The target is gluconate 5-dehydrogenase from Pseudomonadota.

Target sequence: MFDLTGKTALVTGSGRGLGFEMAKGLAGAGAHVLVNGRDEVHAAAAVTRIQESGGSAEALVFDVAKNEQRLAALASIESAPGRLDILINNVGMRDRRSVDEISADDYQALLQVNLTSAFVLAREAAKLMRRRQWGRIINMSALASALGLVHGPSYASSKGGLEALTRMLATALGPDGITVNAISPGFFATETNAEMVADQALGEKLRNRTALGRWGVPHEIAGAAVFLASEEAAYVTGQVLTVDGGCEAHF

Starting minibinder: SYFEKYGGNPLDIAFELQEDEAYYPSEEYDKAKKEIAKKVKEIVAEAGGDKEKLKKLADEYAEYLEENGYSEELVEFAAVMAYAHLD

In silico complex, binder last:
Amino acid sequence: MFDLTGKTALVTGSGRGLGFEMAKGLAGAGAHVLVNGRDEVHAAAAVTRIQESGGSAEALVFDVAKNEQRLAALASIESAPGRLDILINNVGMRDRRSVDEISADDYQALLQVNLTSAFVLAREAAKLMRRRQWGRIINMSALASALGLVHGPSYASSKGGLEALTRMLATALGPDGITVNAISPGFFATETNAEMVADQALGEKLRNRTALGRWGVPHEIAGAAVFLASEEAAYVTGQVLTVDGGCEAHF
Amino acid sequence: SYFEKYGGNPLDIAFELQEDEAYYPSEEYDKAKKEIAKKVKEIVAEAGGDKEKLKKLADEYAEYLEENGYSEELVEFAAVMAYAHLD
């Protein structure tokens, strides 16, 4: 159950944080994982960490915001290993500037990273997935967009758009045996936010905002990714899976 | 004010900050976060439970960071860490 042996996965922005934990989880389930980042050193270090855990990984360095690099990355995968079964669109950035402050160019630049990249990578990945009539596309959303919080117009647009894109792609790609879902993560204790996790006052606020009363741990997001990528999730498509310790439900 | 901008919901800001690491990894950013967290602990201790003093010291530190060219993300991080102690 939840065996990914023989599958190839791409996780964007997986040199650290949630992306790394999902990549490690997929590798632990038997997948060969392509670790993406813009920085060769960080990507290679992440690959080494996965290999030291007994997993299979290699680096695929490209900038998701650059169309030529997106297309070249997928062409590289097509050449070797010659298959892509699982895509996790995890790269995201934010811009908290107000409606009156953000320029149209900066608005568009964020959409390139958070939304356009996910669409183009999904489309190109689907070309490879159709060959075997099997695929898994997972888009990383955000609780803030689900709650309607205003964190800046471009960020809100990108995450709302990503969830809409998830539903549209699920419909379009379902006949090809491809499922498309999103994960909406809450607050996770990763190495990248260790300072926040150690803060007692933030810990008390988190306890009061979540039903489980704690930070999520890395394997709890990795498990969601492994499930959605598995054969056992074959009937799950077009969904947003909220993994937040009850934060959204807890009022 | 920094409190009006960042003080209303520190968990929402903390959630957003965890996402930046996927696109903008930087050793300088990580080092700055550790230094800021240490300084915020000192500010909280100096305030001694006095919420008005904590707000004043936190605002002064956020202004210092902004005036010295620290990114908006680092100023937000400092504010989140400090204002979490205000209730």
């Amino acid at each position: 159950m939840f065996d990914l042996t023989g599958k190839t996965a791409l996780v964007t922005g997986s040199g650290r944080g949630l992306g790394f934990e999902m990549a490690k989880g997929l590798a632990g389930a038997g997948a060969h994982v392509l670790v993406n980042g813009r920085d060769e050193v960080h990507a290679a270090a992440a690959v080494t960490r996965i290999q030291e855990s007994g997993g299979s990984a290699e680096a695929l360095v490209f900038d998701v915001a650059k169309n030529e690099q997106r297309l070249a990355a997928l062409a590289s995968i097509e050449s070797a290993p010659g298959r892509l079964d699982i895509l996790i669109n995890n790269v995201g950035m934010r811009d908290r500037r107000s409606v009156d402050e953000i320029s149209a160019d900066d608005y568009q630049a964020l959409l390139q990273v958070n939304l356009t990249s996910a669409f183009v990578l999904a489309r190109e990945a689907a070309k490879l997935m159709r060959r075997r009539q099997w695929g898994r596309i997972i888009n990383m959303s955000a609780l803030a967009s689900a709650l309607g919080l205003v964190h800046g117009p471009s960020y809100a647009s990108s995450k709302g758009g990503l969830e809409a894109l998830t539903r549209m792609l699920a419909t379009a790609l379902g006949p090809d045996g491809i499922t498309v879902n999103a994960i909406s993560p809450g607050f996770f204790a990763t190495e990248t936010n260790a300072e926040m996790v150690a803060d007692q006052a933030l810990g008390e606020k988190l306890r009061n905002r979540t039903a489980l009363g704690r930070w999520g741990v890395p394997h709890e997001i990795a498990g969601a990714a492994v499930f959605l990528a598995s054969e056992e999730a074959a009937y799950v498509t077009g969904q947003v899976l909220t993994v937040d310790g009850g934060c959204e439900a807890h009022f | 004010s920094y409190f009006e901008k960042y003080g209303g919901n520190p968990l929402d800001i903390a959630f957003e900050l965890q996402e930046d690491e996927a696109y903008y990894p930087s050793e300088e950013y990580d080092k700055a976060k550790k230094e800021i967290a240490k300084k915020v602990k000192e500010i909280v201790a100096e305030a001694g439970g006095d919420k008005e003093k904590l707000k004043k010291l936190a605002d002064e530190y956020a202004e210092y960071l902004e005036e010295n060219g620290y990114s908006e993300e680092l100023v937000e991080f400092a504010a989140v860490m400090a204002y979490a102690h205000l209730d």

All structures and outcomes here are computed predictions, untested by experiment.

Problem: Is L11→V with D20→Y, both in the binder's helix 2, a good or bad idea for binding?

Solution: Neither; predicted binding holds steady, and the starting design remains the reference. The shorter valine keeps target F187 and K205 but loses L206 and R209. Tyrosine gives up aspartate's contact with target R94, while binder E73 gains a salt bridge to that arginine. Gains may offset losses, but the two substitutions cannot be judged separately.

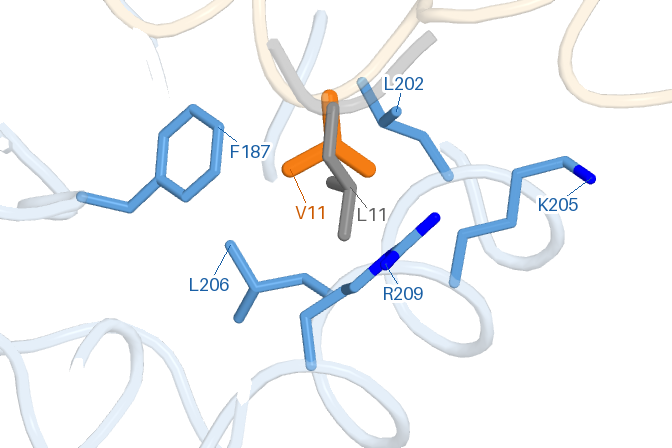
L11→V, with the old side chain gray, the new one orange, and target F187, L202, K205, L206 and R209 blue. Each close-up shows one of several predicted models, with close polar atoms joined by dashes; the text goes by what most predictions agree on, which may be fewer bonds.

Problem: Would you keep or drop E76→D, in the binder's helix 5?

Solution: Either way, modelled binding doesn't shift, so the reference stands. Aspartate preserves the packing and salt bridge with target R96, suggesting that a shorter acid suffices, although binder E16 loses its hydrogen bond to target H151.

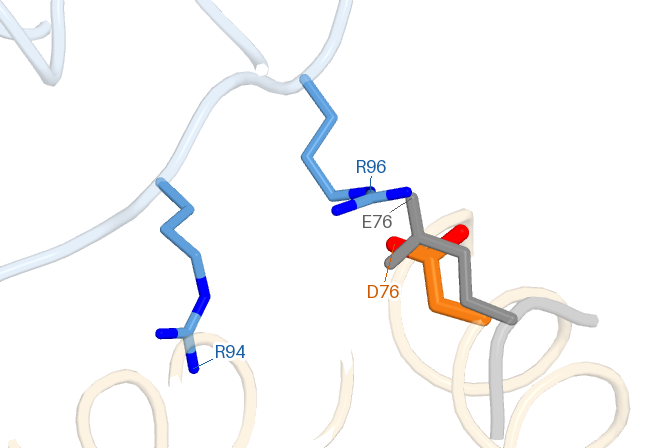
E76→D beside target R94 and R96.

Problem: Does A22→Y, in the binder's helix 2, make the association less stable?

Solution: No, predicted stability is about the same, and the reference keeps alanine. Where alanine only grazes the surface, tyrosine lies against target G13, G37, R38, V64 and V91 and hydrogen-bonds to the backbone of F62 and V64. However, binder Y23 loses hydrogen bonds to target R38 and D63, which may cancel the gain.

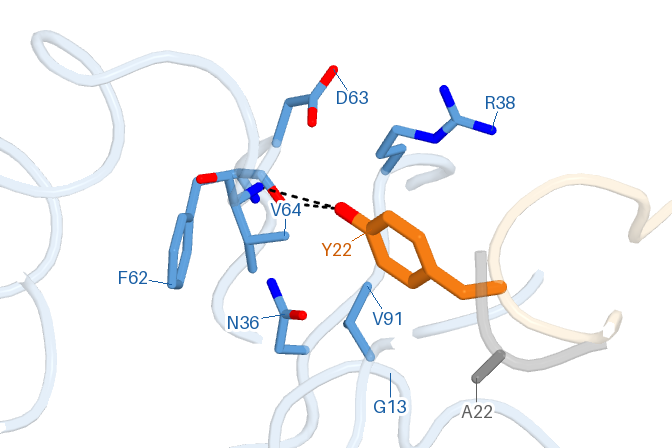
A22→Y among target G13, R38, F62, V64 and V91.

Problem: Should we worry that A84→G, in the binder's helix 5, might harm binding?

Solution: Yes, binding is predicted to worsen, so alanine stays. Its methyl group rests against target A201, L202 and K205, whereas glycine scarcely reaches A201 and K205. Lost packing and glycine's weak helix propensity are both plausible causes.

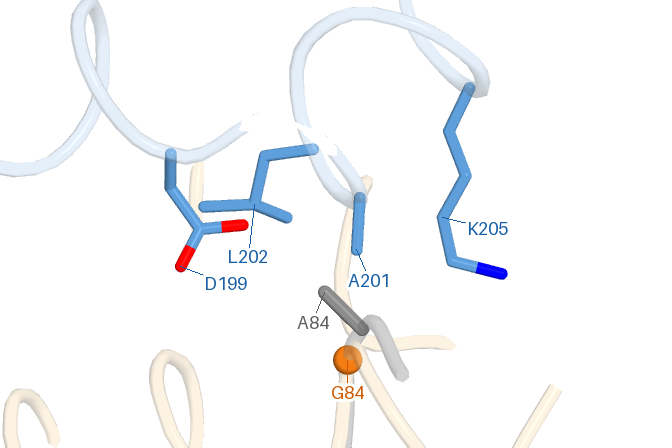
A84→G beside target A201, L202 and K205.

Problem: If E19→Q is made in the binder's helix 2, does binding suffer?

Solution: No, it is expected to hold steady, and the reference is unchanged. Glutamate hydrogen-bonds to target Y155 and forms a salt bridge with K159. Neutral glutamine does neither, and the contacts do not explain why this is tolerated.

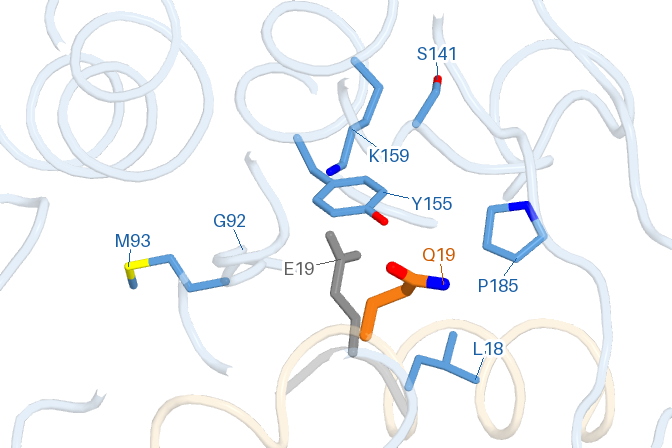
E19→Q near target G92, Y155 and K159.

Problem: Does F15→L, in the binder's helix 2, hold the target more firmly than the reference does?

Solution: Yes, more firmly in the prediction, and this variant becomes the reference. Leucine retains phenylalanine's contacts with target L143, G186 and F187 and exchanges A142 for A144. Binder E16 also reaches target A144, and binder Y24 gains a backbone hydrogen bond to target R16. A smaller hydrophobic side chain may let the helix settle more comfortably.

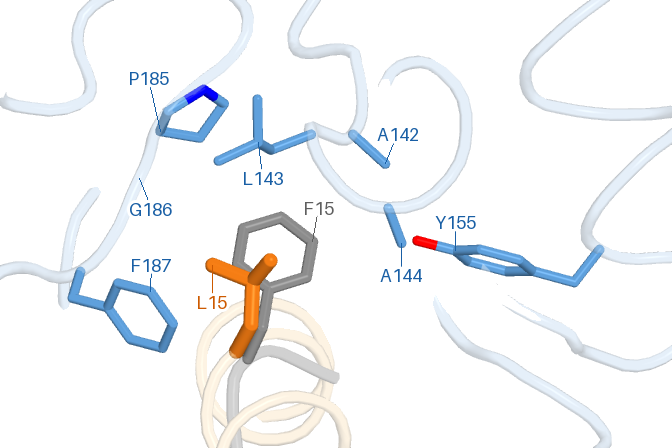
F15→L among target A142, L143, A144, G186 and F187.

Problem: Is P25→G, in the loop after the binder's helix 2, a good or bad idea?

Solution: A good idea: predicted affinity rises, and G25 joins the reference. Proline's packing against target R16 largely disappears, but binder E21 gains a salt bridge to that arginine. Binder A14 and D20 also pick up target M196 and M93, respectively. A more flexible loop may permit these adjustments, which seem to outweigh hydrogen bonds lost by binder Y23 and Y24.

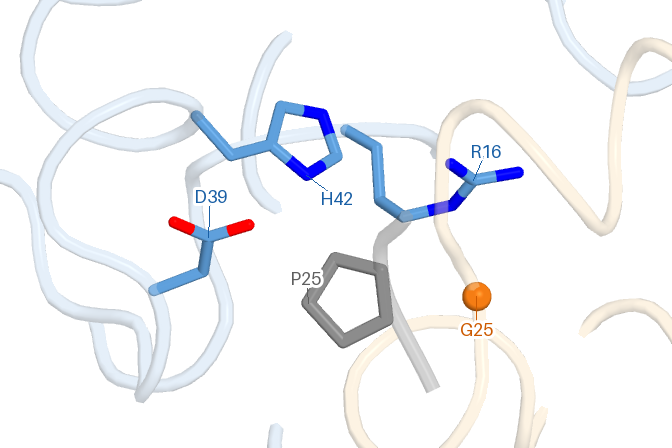
P25→G near target R16, D39 and H42.

Problem: Would you keep or drop A14→Y, in the binder's helix 2?

Solution: Drop it; predicted binding suffers badly. Alanine touches target M196, while tyrosine adds F187, N193 and W215 and hydrogen-bonds to N193 and the F188 backbone. Yet binder Q18 loses its own bond to target N193, and binder L11 and D20 lose target L202 and M93. The bulky ring probably makes its contacts by disturbing the fit of the whole helix.

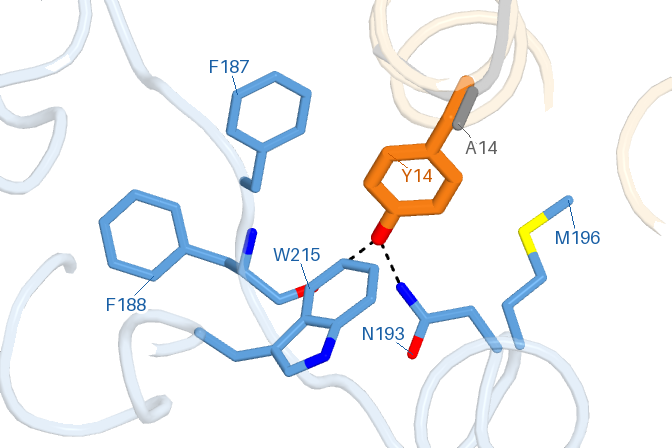
A14→Y among target F187, F188, N193, M196 and W215.

Problem: Does E19→A in the binder destabilize the complex?

Solution: No, computed stability is about the same, and E19 stays. In the current reference, glutamate touches target A142 and hydrogen-bonds to Y155 and the L143 backbone. Alanine loses these contacts, while binder D20 switches from target R94 to Y155 and K159. Whether that switch matters is unclear.

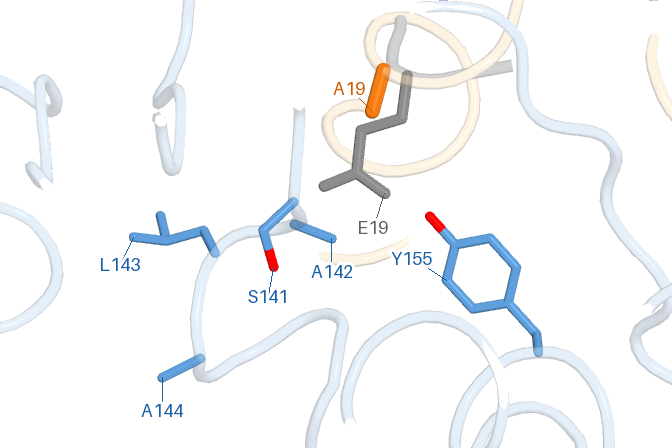
E19→A near target A142, L143 and Y155.

Problem: Is there reason to fear that E73→N, in the binder's helix 5, spoils binding?

Solution: No, it seems to leave predicted binding alone, and the reference stands. Both side chains only brush target R94, so removing the charge probably sacrifices little, though binder D20 loses a hydrogen bond to that arginine's backbone.

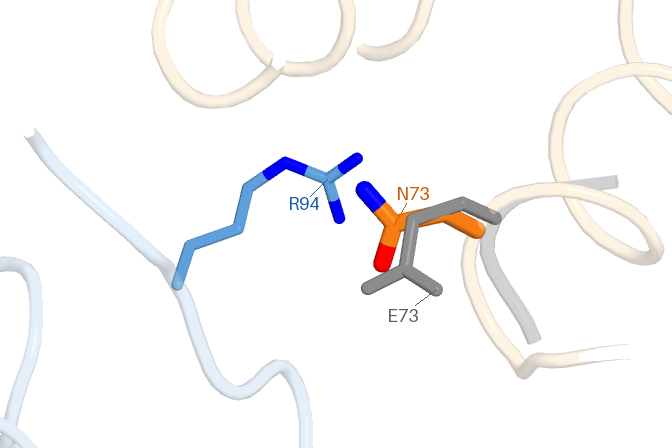
E73→N beside target R94.

Problem: If the binder takes L11→S in helix 2 and F77→W in helix 5, does binding suffer?

Solution: Yes, predicted binding suffers severely, and neither substitution is kept. Serine hydrogen-bonds to target R209 but abandons leucine's packing across F187, L202, K205, L206 and R209. Tryptophan keeps target E195 but loses M196, and binder V80 separates from target L202. Lost hydrophobic contact is the likely cause, though neither substitution can be blamed alone.

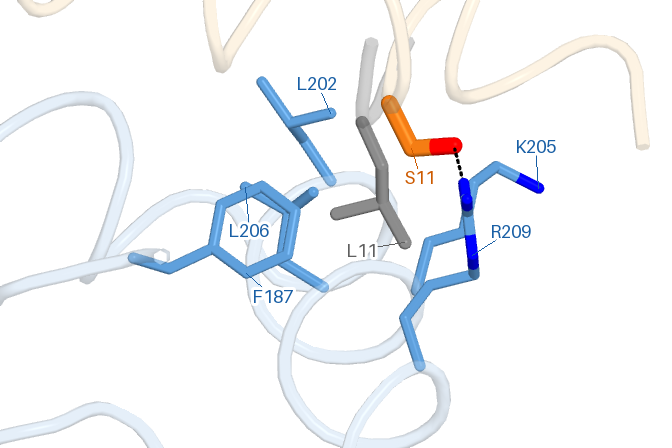
L11→S among target F187, L202, K205, L206 and R209.

Problem: With I13→L and D20→T in the binder's helix 2, is the target bound more firmly than by the reference?

Solution: Yes, modelled binding is firmer, and both substitutions enter the reference. Leucine leans on target R96, which isoleucine hardly reaches. Threonine gives up aspartate's salt bridge and hydrogen bond with target R94 but extends the packing from M93 and R94 to G92 and Y155. Binder E73 now forms a salt bridge with target R94. Closer packing may explain the gain, but each substitution's share is unknown.

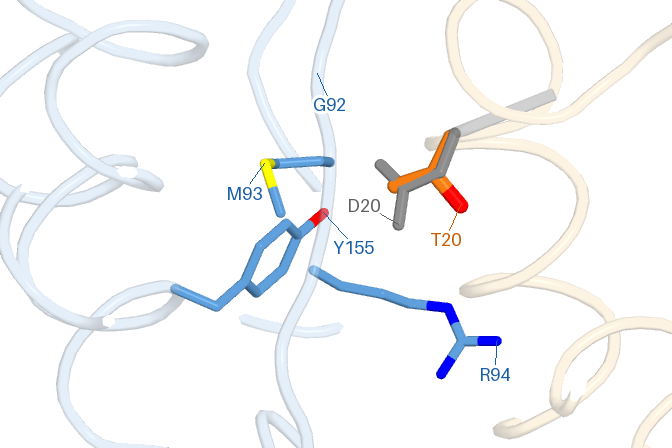
D20→T among target G92, M93, R94 and Y155.

Problem: With T20 now beside it in the binder, is E19→A a good or bad idea?

Solution: Neither, really; predicted binding holds steady, and the reference keeps glutamate. Alanine loses hydrogen bonds to target Y155 and the backbone of L143 and A144. Position 20 no longer has an acid to step in, which suggests that E19's bonds bring little net benefit, perhaps because burying a polar group costs about as much as they return.

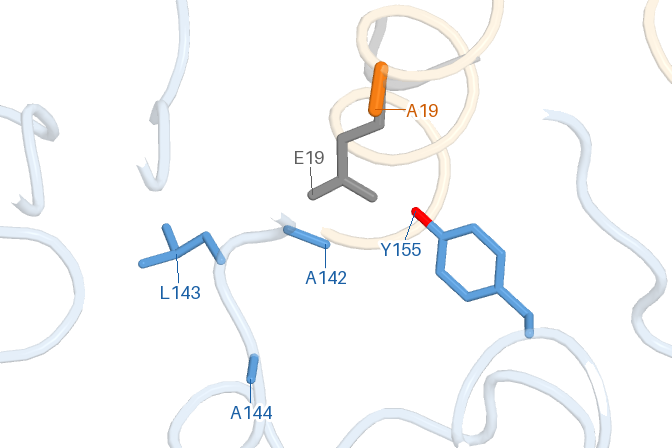
E19→A beside target A142, L143, A144 and Y155.

Problem: Would you keep or drop the binder variant A22→L?

Solution: Drop it; computed binding falls sharply. Alanine now nestles against target G13 and V91, whereas leucine meets R16, G17 and N90. Binder E21 loses its salt bridge to target R16, and binder T20 and Y23 lose target G92. Size alone is an unlikely explanation, since an earlier reference tolerates tyrosine. Branched leucine may instead point in a direction that displaces its neighbours.

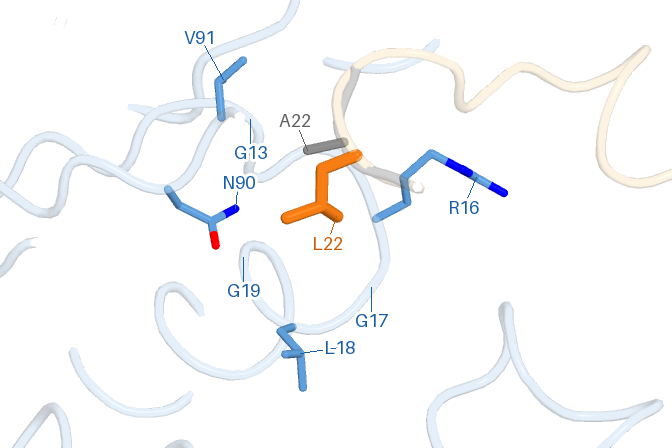
A22→L among target G13, R16, G17, N90 and V91.

Problem: Do P10→T and E19→A, together in the binder's helix 2, make the association less stable?

Solution: No, predicted stability is much the same, and the reference stays. Threonine loosens proline's contact with target K205, and alanine again removes glutamate's hydrogen bonds. Binder A84 and D87 gain contact with target K205, possibly making up for the proline.

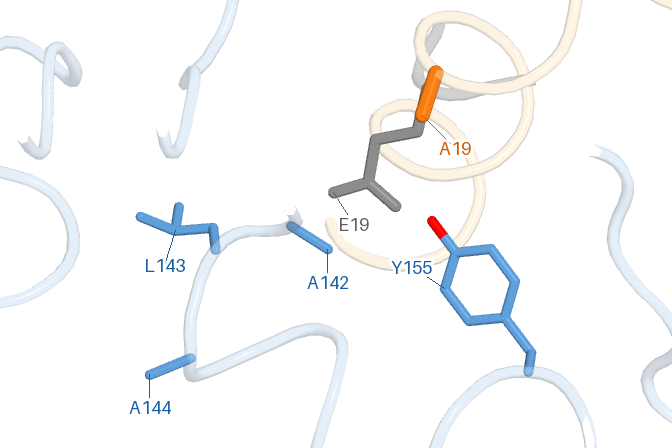
E19→A near target A142, L143, A144 and Y155.

The best design carries I13→L, F15→L, D20→T and P25→G. It is predicted to bind far better than the start, and its interface is modelled with confidence.

Final sequence: SYFEKYGGNPLDLALELQETEAYYGSEEYDKAKKEIAKKVKEIVAEAGGDKEKLKKLADEYAEYLEENGYSEELVEFAAVMAYAHLD

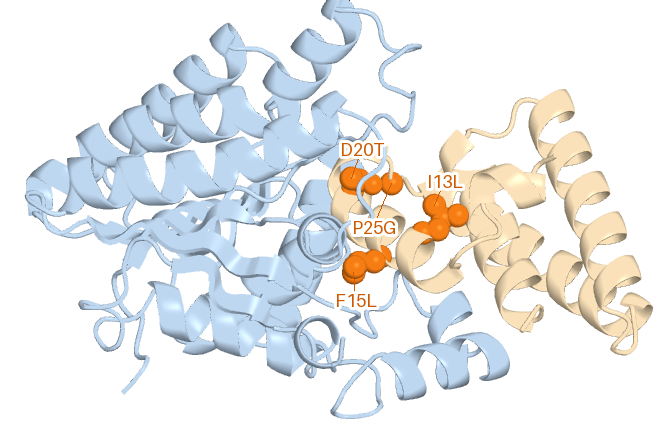
The final complex, with the target pale blue, the binder pale orange, and side chains that differ from the start as orange spheres.

The predictions favor a binder whose helix 2 carries the interface with compact side chains. L11 covers the hydrophobic patch at target F187, L202 and L206, and leucine at binder position 15 suits target L143 and F187 better than phenylalanine does. Binder L13 and T20 are favored as a pair, along with alanine at 14 and 22 and a flexible glycine at 25. In helix 5, binder F77, V80, M81 and A84 add nonpolar packing around target M196 and L202.

Acidic side chains meet the target's arginines in the final model: binder E21 and D30 pair with target R16, binder E16, E73 and E76 with the target R94 and R96 patch, and binder D12 with target R209. Binder positions 19, 73 and 76 tolerate the substitutions tried.

The predictions disfavor tyrosine at binder position 14, leucine at 22, glycine at 84, and serine at 11 combined with tryptophan at 77. They favor a good overall fit over extra contacts won at the neighbours' expense.